# Side-chain recognition between a minibinder and a DUF2019 protein

The target was a DUF2019 domain-containing protein from Acetivibrio, possibly a single domain of it.

Target sequence: MKKKLSAEEIRSQYIKSLLIIEKSNLEGEYKIGNKEGKKIIKLFKLLEEDIDLAKEVLPSLFEHESVKVKICVAAHCLALEIFEEQAVDILEKISELNLRVFSFEAEMTLKVWREQVFKSLSEVKRKYGITSKVTQFRLVWPFFLLMLDIP

Starting minibinder: SEFERKKRAFQDLYDAVKEADSWDELEREGKEIIKENGLPEKYADYGIFGILFALGHEELVKKFEEEN

Structure prediction before any mutation:
Amino acid sequence: MKKKLSAEEIRSQYIKSLLIIEKSNLEGEYKIGNKEGKKIIKLFKLLEEDIDLAKEVLPSLFEHESVKVKICVAAHCLALEIFEEQAVDILEKISELNLRVFSFEAEMTLKVWREQVFKSLSEVKRKYGITSKVTQFRLVWPFFLLMLDIP
Amino acid sequence: SEFERKKRAFQDLYDAVKEADSWDELEREGKEIIKENGLPEKYADYGIFGILFALGHEELVKKFEEEN
């Protein structure tokens, strides 16, 4: 029997993992952040398979106090092609807030979304010999800060 | 600043992932980008991995993990 998660359980797990990622990004603990990022991807795949569930889970997370939660939720809304106007608005505002790595993450999320719609993903698949037909466009940057972790 | 160099390196790595014609070219260009920005060489692999993961390239991420 496949495990079924409710909308509230998925929302709670998003928050929990993203807060761990936020802390590990600030502290440079990339292995912890990568592990939690894989959990976020599994949650996203559940929403990708059930868009009504995604519409139930994601909107309330736009209002979460954590900037990392806001960025990830906005990126996932863009990837699912729902609430796009709200997602772009939030990412643009965050990109302008001078929050160092988080503002840069928002900027890069918008850049990837604006550029990738037609070309780069299929071009990368062809260049690297990928035979997968999955067009997964899952702009999760849990590992983005591995280069930017510091000191 | 160091933060600005890290941002430039990451943007250049992102461009390299988009434009490289092969895995070997990507790895070579990534190491050059990291070296030119005065960052530890290991960041080339970490940066490439992070970009591929964010773009949802599961097969490339898997291939990268097998080589490292």

All structures and outcomes described here were computed, not measured.

## 1. F10S

The binder mutation F10S was predicted to weaken binding. In the first helix, F10 had rested against target F104, M108, W141, F144 and M147, whereas serine reached only F104 and F144. A small polar side chain probably left this hydrophobic patch poorly filled. Binder V17 and K18 also lost backbone hydrogen bonds to the target, and the starting design remained the current lead.

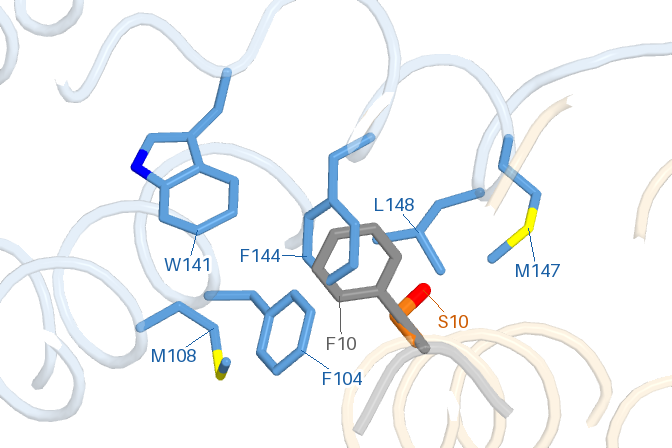
Binder F10S near target F104, M108 and W141, with the old side chain gray, the new one orange and target residues blue. These views use one predicted model apiece and draw its polar contacts as dashes; some don't hold up in repeat predictions, and the text doesn't count them.

## 2. Q11R and F49Y

This variant scored above the starting design and became the current lead. In the first helix, R11 kept glutamine's contact with target F104 and added a salt bridge to target E107, a pairing suited to arginine's long stem and charged tip. In the third helix, Y49 settled against target F143, which phenylalanine had only grazed. Either mutation could have supplied the gain.

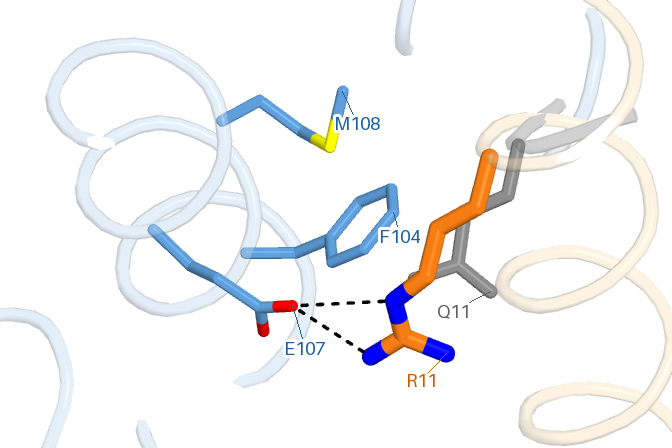
Binder Q11R with target F104, E107 and M108.

## 3. E59N

E59N was predicted to be harmless but no improvement, and was not kept. Binder E59, in the fourth helix, had only brushed target I130 and T131, and asparagine made no lasting contact. There was apparently little to lose here.

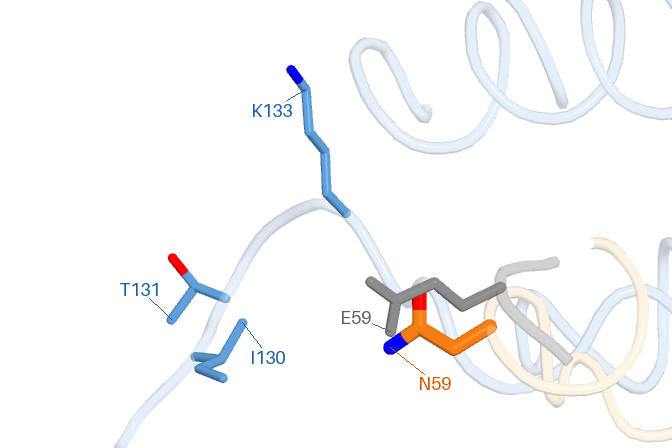
Binder E59N near target I130, T131 and K133.

## 4. F3L, K6Q and A20V

Together these mutations were predicted to bind worse than the current lead. Binder F3 had covered target R100 and V101, but leucine reached only R100. Binder K6 had lain against target L148 and hydrogen-bonded to the backbone of I150, while glutamine merely skimmed that region. In the binder's loop, V20 lacked alanine's backbone hydrogen bond to target K127. Any of these losses may have mattered.

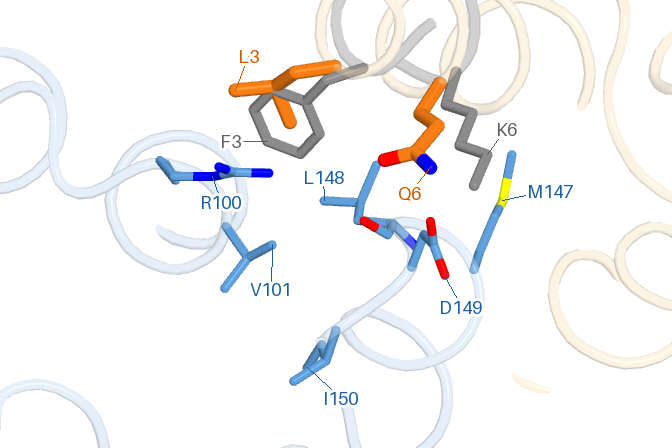
Binder K6Q and F3L with target R100, V101, L148 and I150.

## 5. F3A, F10M and K18V

This set of first-helix mutations scored far below the current lead. Binder A3 no longer reached target R100 or V101. Binder M10 kept target F104 and F144 and gained L148, but lost M108, W141 and M147, suggesting that a flexible chain replaced the ring imperfectly. Binder V18 gave up lysine's salt bridge to target E115. The individual costs could not be separated.

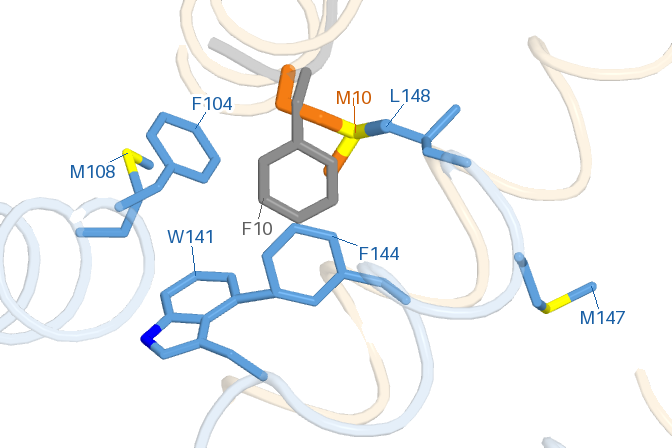
Binder F10M among target F104, M108, W141, F144 and L148.

## 6. F3M, Y46W and E58W

The combination was predicted to weaken binding greatly. Binder M3 retained only a glancing contact with target R100, and binder position 46 made no consistent contact as either tyrosine or tryptophan. In the fourth helix, W58 traded a salt bridge with target K45 for contact with target I41. The binder also shifted on the target, further obscuring each mutation's role.

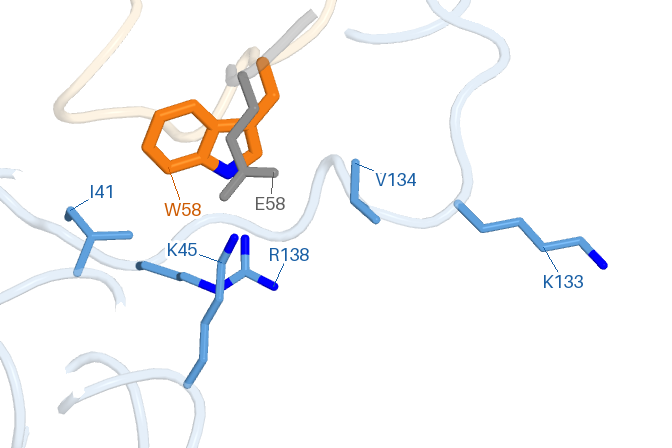
Binder E58W near target I41, K45 and R138.

## 7. D15E and F53M

This pair scored level with the current lead and was not carried forward. The longer binder E15 formed a salt bridge with target K111, although it stayed near the like charge of target E115. Binder M53 preserved phenylalanine's contacts with target I41 and P142 but lost K38. A gain and a loss may have cancelled, or both may have been small.

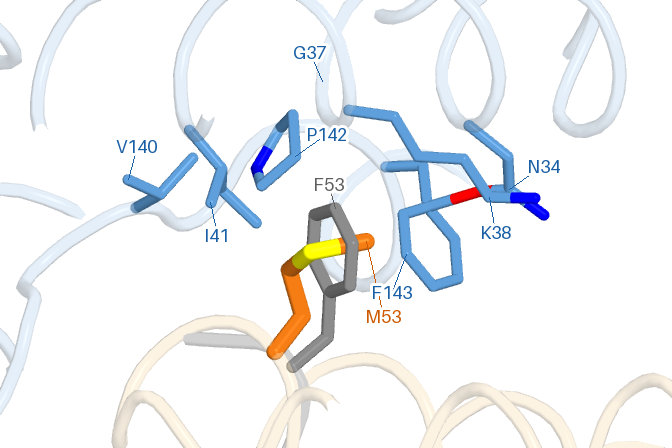
Binder F53M with target K38, I41 and P142.

## 8. L13E

L13E was predicted to be very harmful. The variant could not be placed on the target with confidence, although binder L13 had made only marginal contact with target M147. That contact did not explain the result. One possibility is that leucine supported the first helix within the binder's own core, where a charge would be costly.

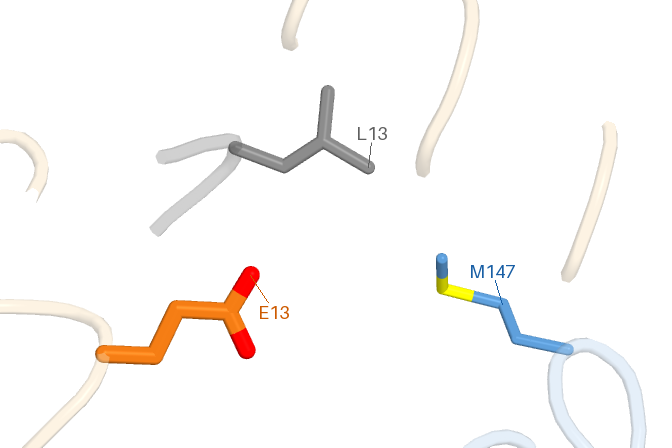
Binder L13E near target M147, with the variant laid onto the earlier design's pose.

## 9. K18Y

K18Y was predicted to strengthen binding, and the variant became the current lead. Binder K18 had formed a salt bridge with target E115. Tyrosine instead lay against target K119 and V124, with a backbone hydrogen bond to K127. A broad ring over valine and the hydrocarbon stem of lysine was plausibly worth more than the ion pair. Contacts changed elsewhere too, with binder L52 meeting target Y128 and binder L60 leaving target I130.

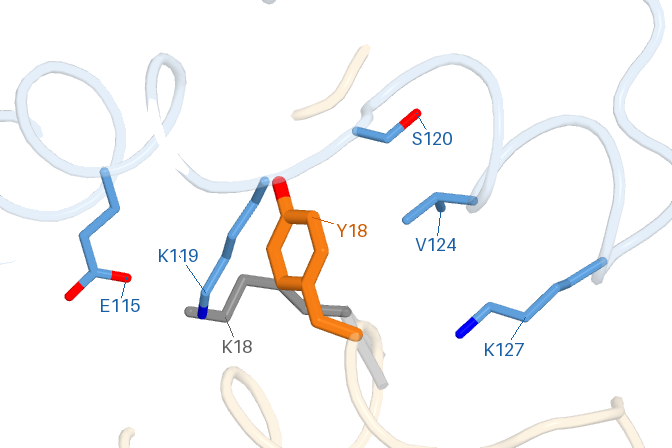
Binder K18Y with target E115, K119, V124 and K127.

## 10. D15E, S22N and E41P

This variant was predicted to bind better, and all three mutations passed into the current lead. Binder D15 had by now paired with target K119. Glutamate kept that salt bridge and added one to target K111, despite the nearby target E115. Binder N22, in a loop, only grazed target Y128, and binder position 41 had no persistent contact before or after. The added bridge was the most visible explanation, but D15E was never tested alone, and effects of N22 or P41 on the binder's shape could not be excluded.

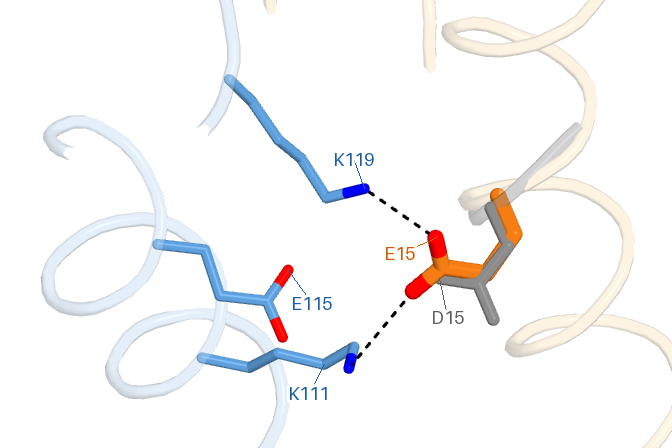
Binder D15E with target K111, E115 and K119.

## 11. V17A, Y46D and L55M

These mutations scored far below the current lead, and the model found no reliable binding arrangement. In the lead, binder V17 touched target V124 and made backbone hydrogen bonds to K127 and Y128. Binder Y46 now lay against target F144, L145 and L148, and binder L55 met target L121. Placing aspartate against such a nonpolar surface was a plausible cause, though not an isolated one.

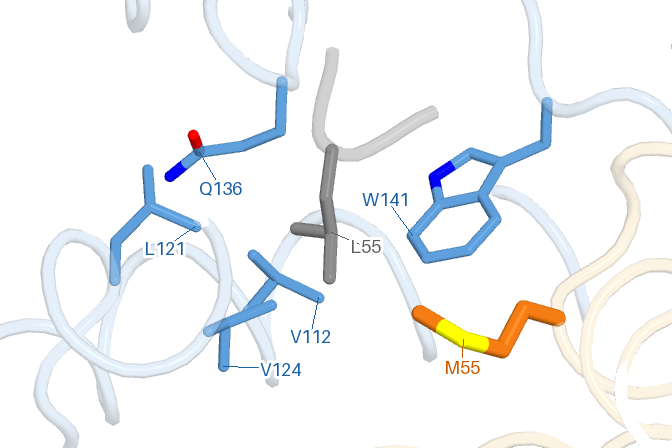
Binder L55M near target V112, L121 and W141, with the variant laid onto the earlier design's pose.

## 12. K7S, F10S and F53A

Binding was predicted to be much worse with these three smaller side chains. Binder S7 still touched target F104, as lysine had. Binder S10 kept F104 and met F144, but lost target M108, W141 and L145, while binder A53 withdrew from target I41 and P142. The salt bridge from binder E58 to target K45 also disappeared. Stripping rings from separate hydrophobic patches probably compounded the damage.

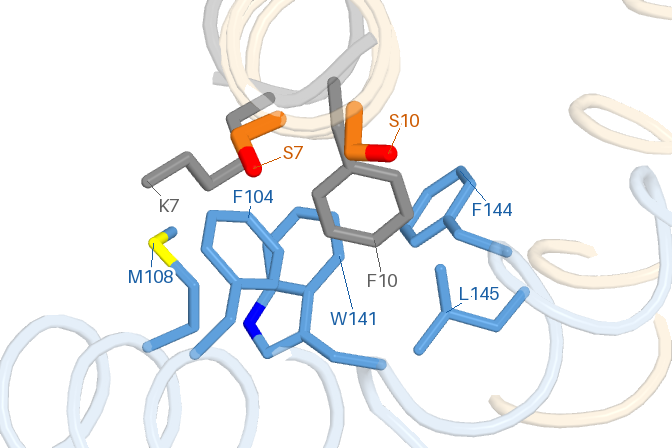
Binder F10S and K7S with target F104, M108, W141 and L145.

## 13. R11M and E58Y

The pair was predicted to weaken binding. Binder M11 touched target F104, M108 and K111 but could not keep arginine's salt bridge to target E107. Binder Y58 lay against target I41 and R138 in place of the bridge to K45. The added packing apparently did not repay the lost charge pairing.

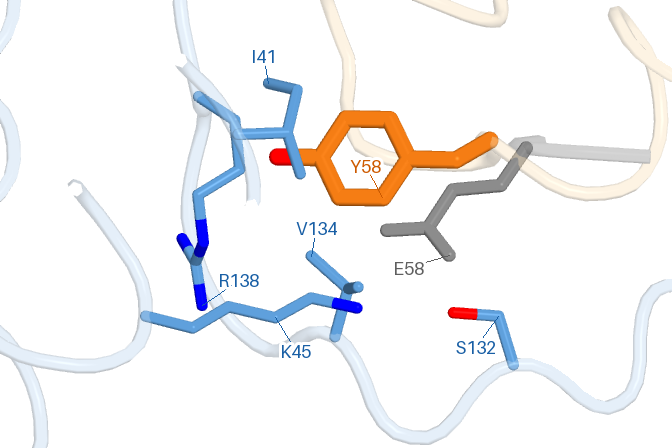
Binder E58Y with target I41, K45 and R138.

## 14. F10S

Made alone on the current lead, F10S again scored below its parent. Binder F10 had contacted target F104, M108, W141 and L145, and serine retained only F104. Binder Y14 also lost contact with target K119. Improvements elsewhere had evidently not made the ring dispensable.

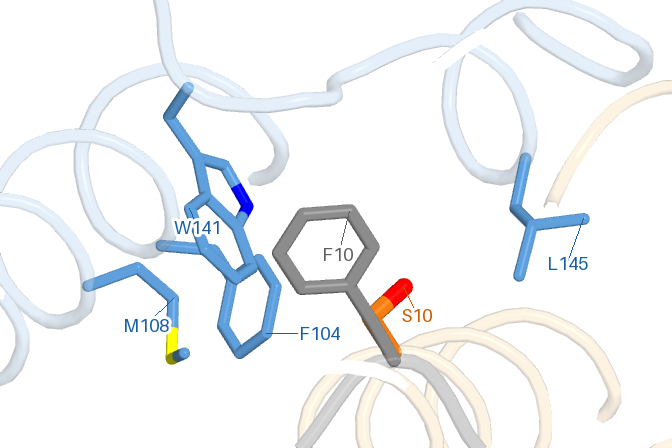
Binder F10S with target F104, M108, W141 and L145.

## 15. H57L

H57L was predicted to be severely harmful, leaving the binder's position on the target uncertain. Binder H57, in the loop before the fourth helix, had rested against target I130. Leucine would ordinarily suit such a neighbor, so the contact did not account for the outcome. Histidine may have helped to shape the loop.

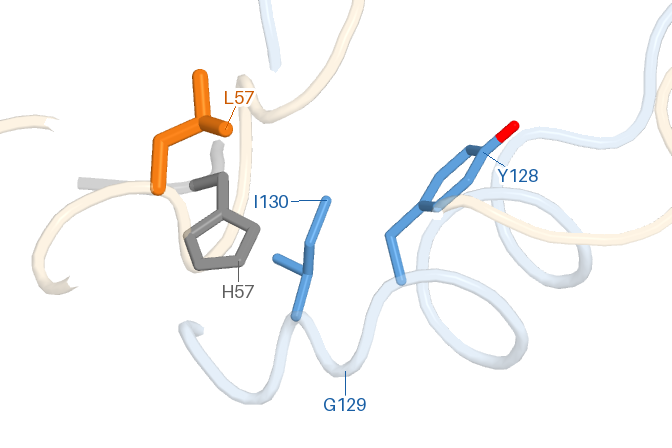
Binder H57L near target Y128, G129 and I130, with the variant laid onto the earlier design's pose.

## 16. E58R

E58R was predicted to bind worse than the current lead. The charge reversal removed the salt bridge to target K45 and set a positive side chain near both K45 and R138 of the target. Lost attraction and added repulsion probably outweighed new contacts made by binder K6, Y43 and Y46. This agreed with the earlier variants that replaced E58, and here the position was changed alone.

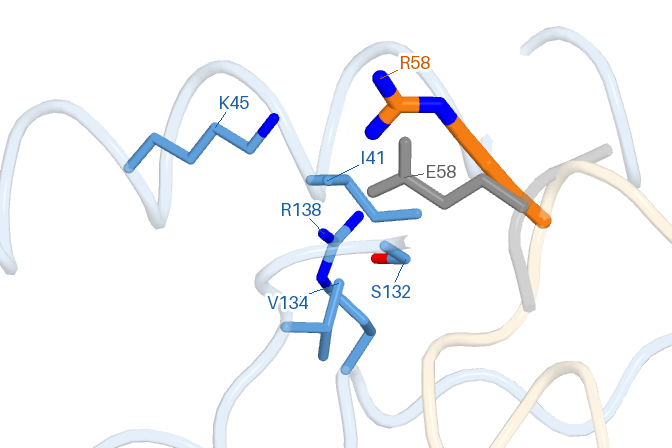
Binder E58R with target I41, K45 and R138.

## The final design

The best design was variant 10, carrying Q11R, D15E, K18Y, S22N, E41P and F49Y. It was predicted to bind far better than the starting design, and its interface was modelled with confidence.

Final minibinder: SEFERKKRAFRDLYEAVYEADNWDELEREGKEIIKENGLPPKYADYGIYGILFALGHEELVKKFEEEN

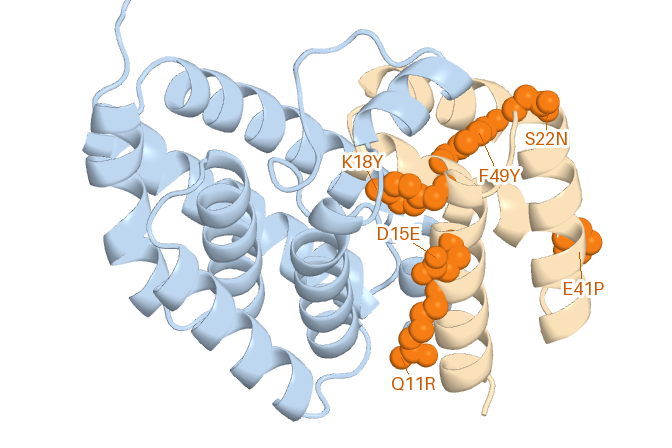
The whole final complex, with the target pale blue, the binder pale orange and side chains that differ from the start as orange spheres.

## What the target wants from a binder

The predictions favored large hydrophobic side chains at the center of the interface, especially binder F10 against target F104, M108 and W141. Beside it, binder Y14 covered target M108 and V112 and hydrogen-bonded to E115. Tyrosine was preferred to lysine at binder position 18, over target K119 and V124, near backbone hydrogen bonds from binder residues 17, 18 and 20 to target K127.

Further nonpolar contacts came from binder F3 on target R100 and V101, binder Y46 on target F144, L145 and L148, and binder F53 on target I41 and P142. None of these was mutated alone, and methionine at position 53 appeared tolerable.

Around these patches, the predictions favored complementary charges. The clearest case was an acid at binder position 58, facing target K45. Binder R11 facing target E107, and binder E15 facing target K111 and K119, had support only from combined mutations.

The predictions argued against a small polar residue at binder position 10, a positive charge at 58, glutamate at 13 and leucine at 57. The last two showed that a residue with little target contact could still be costly to replace.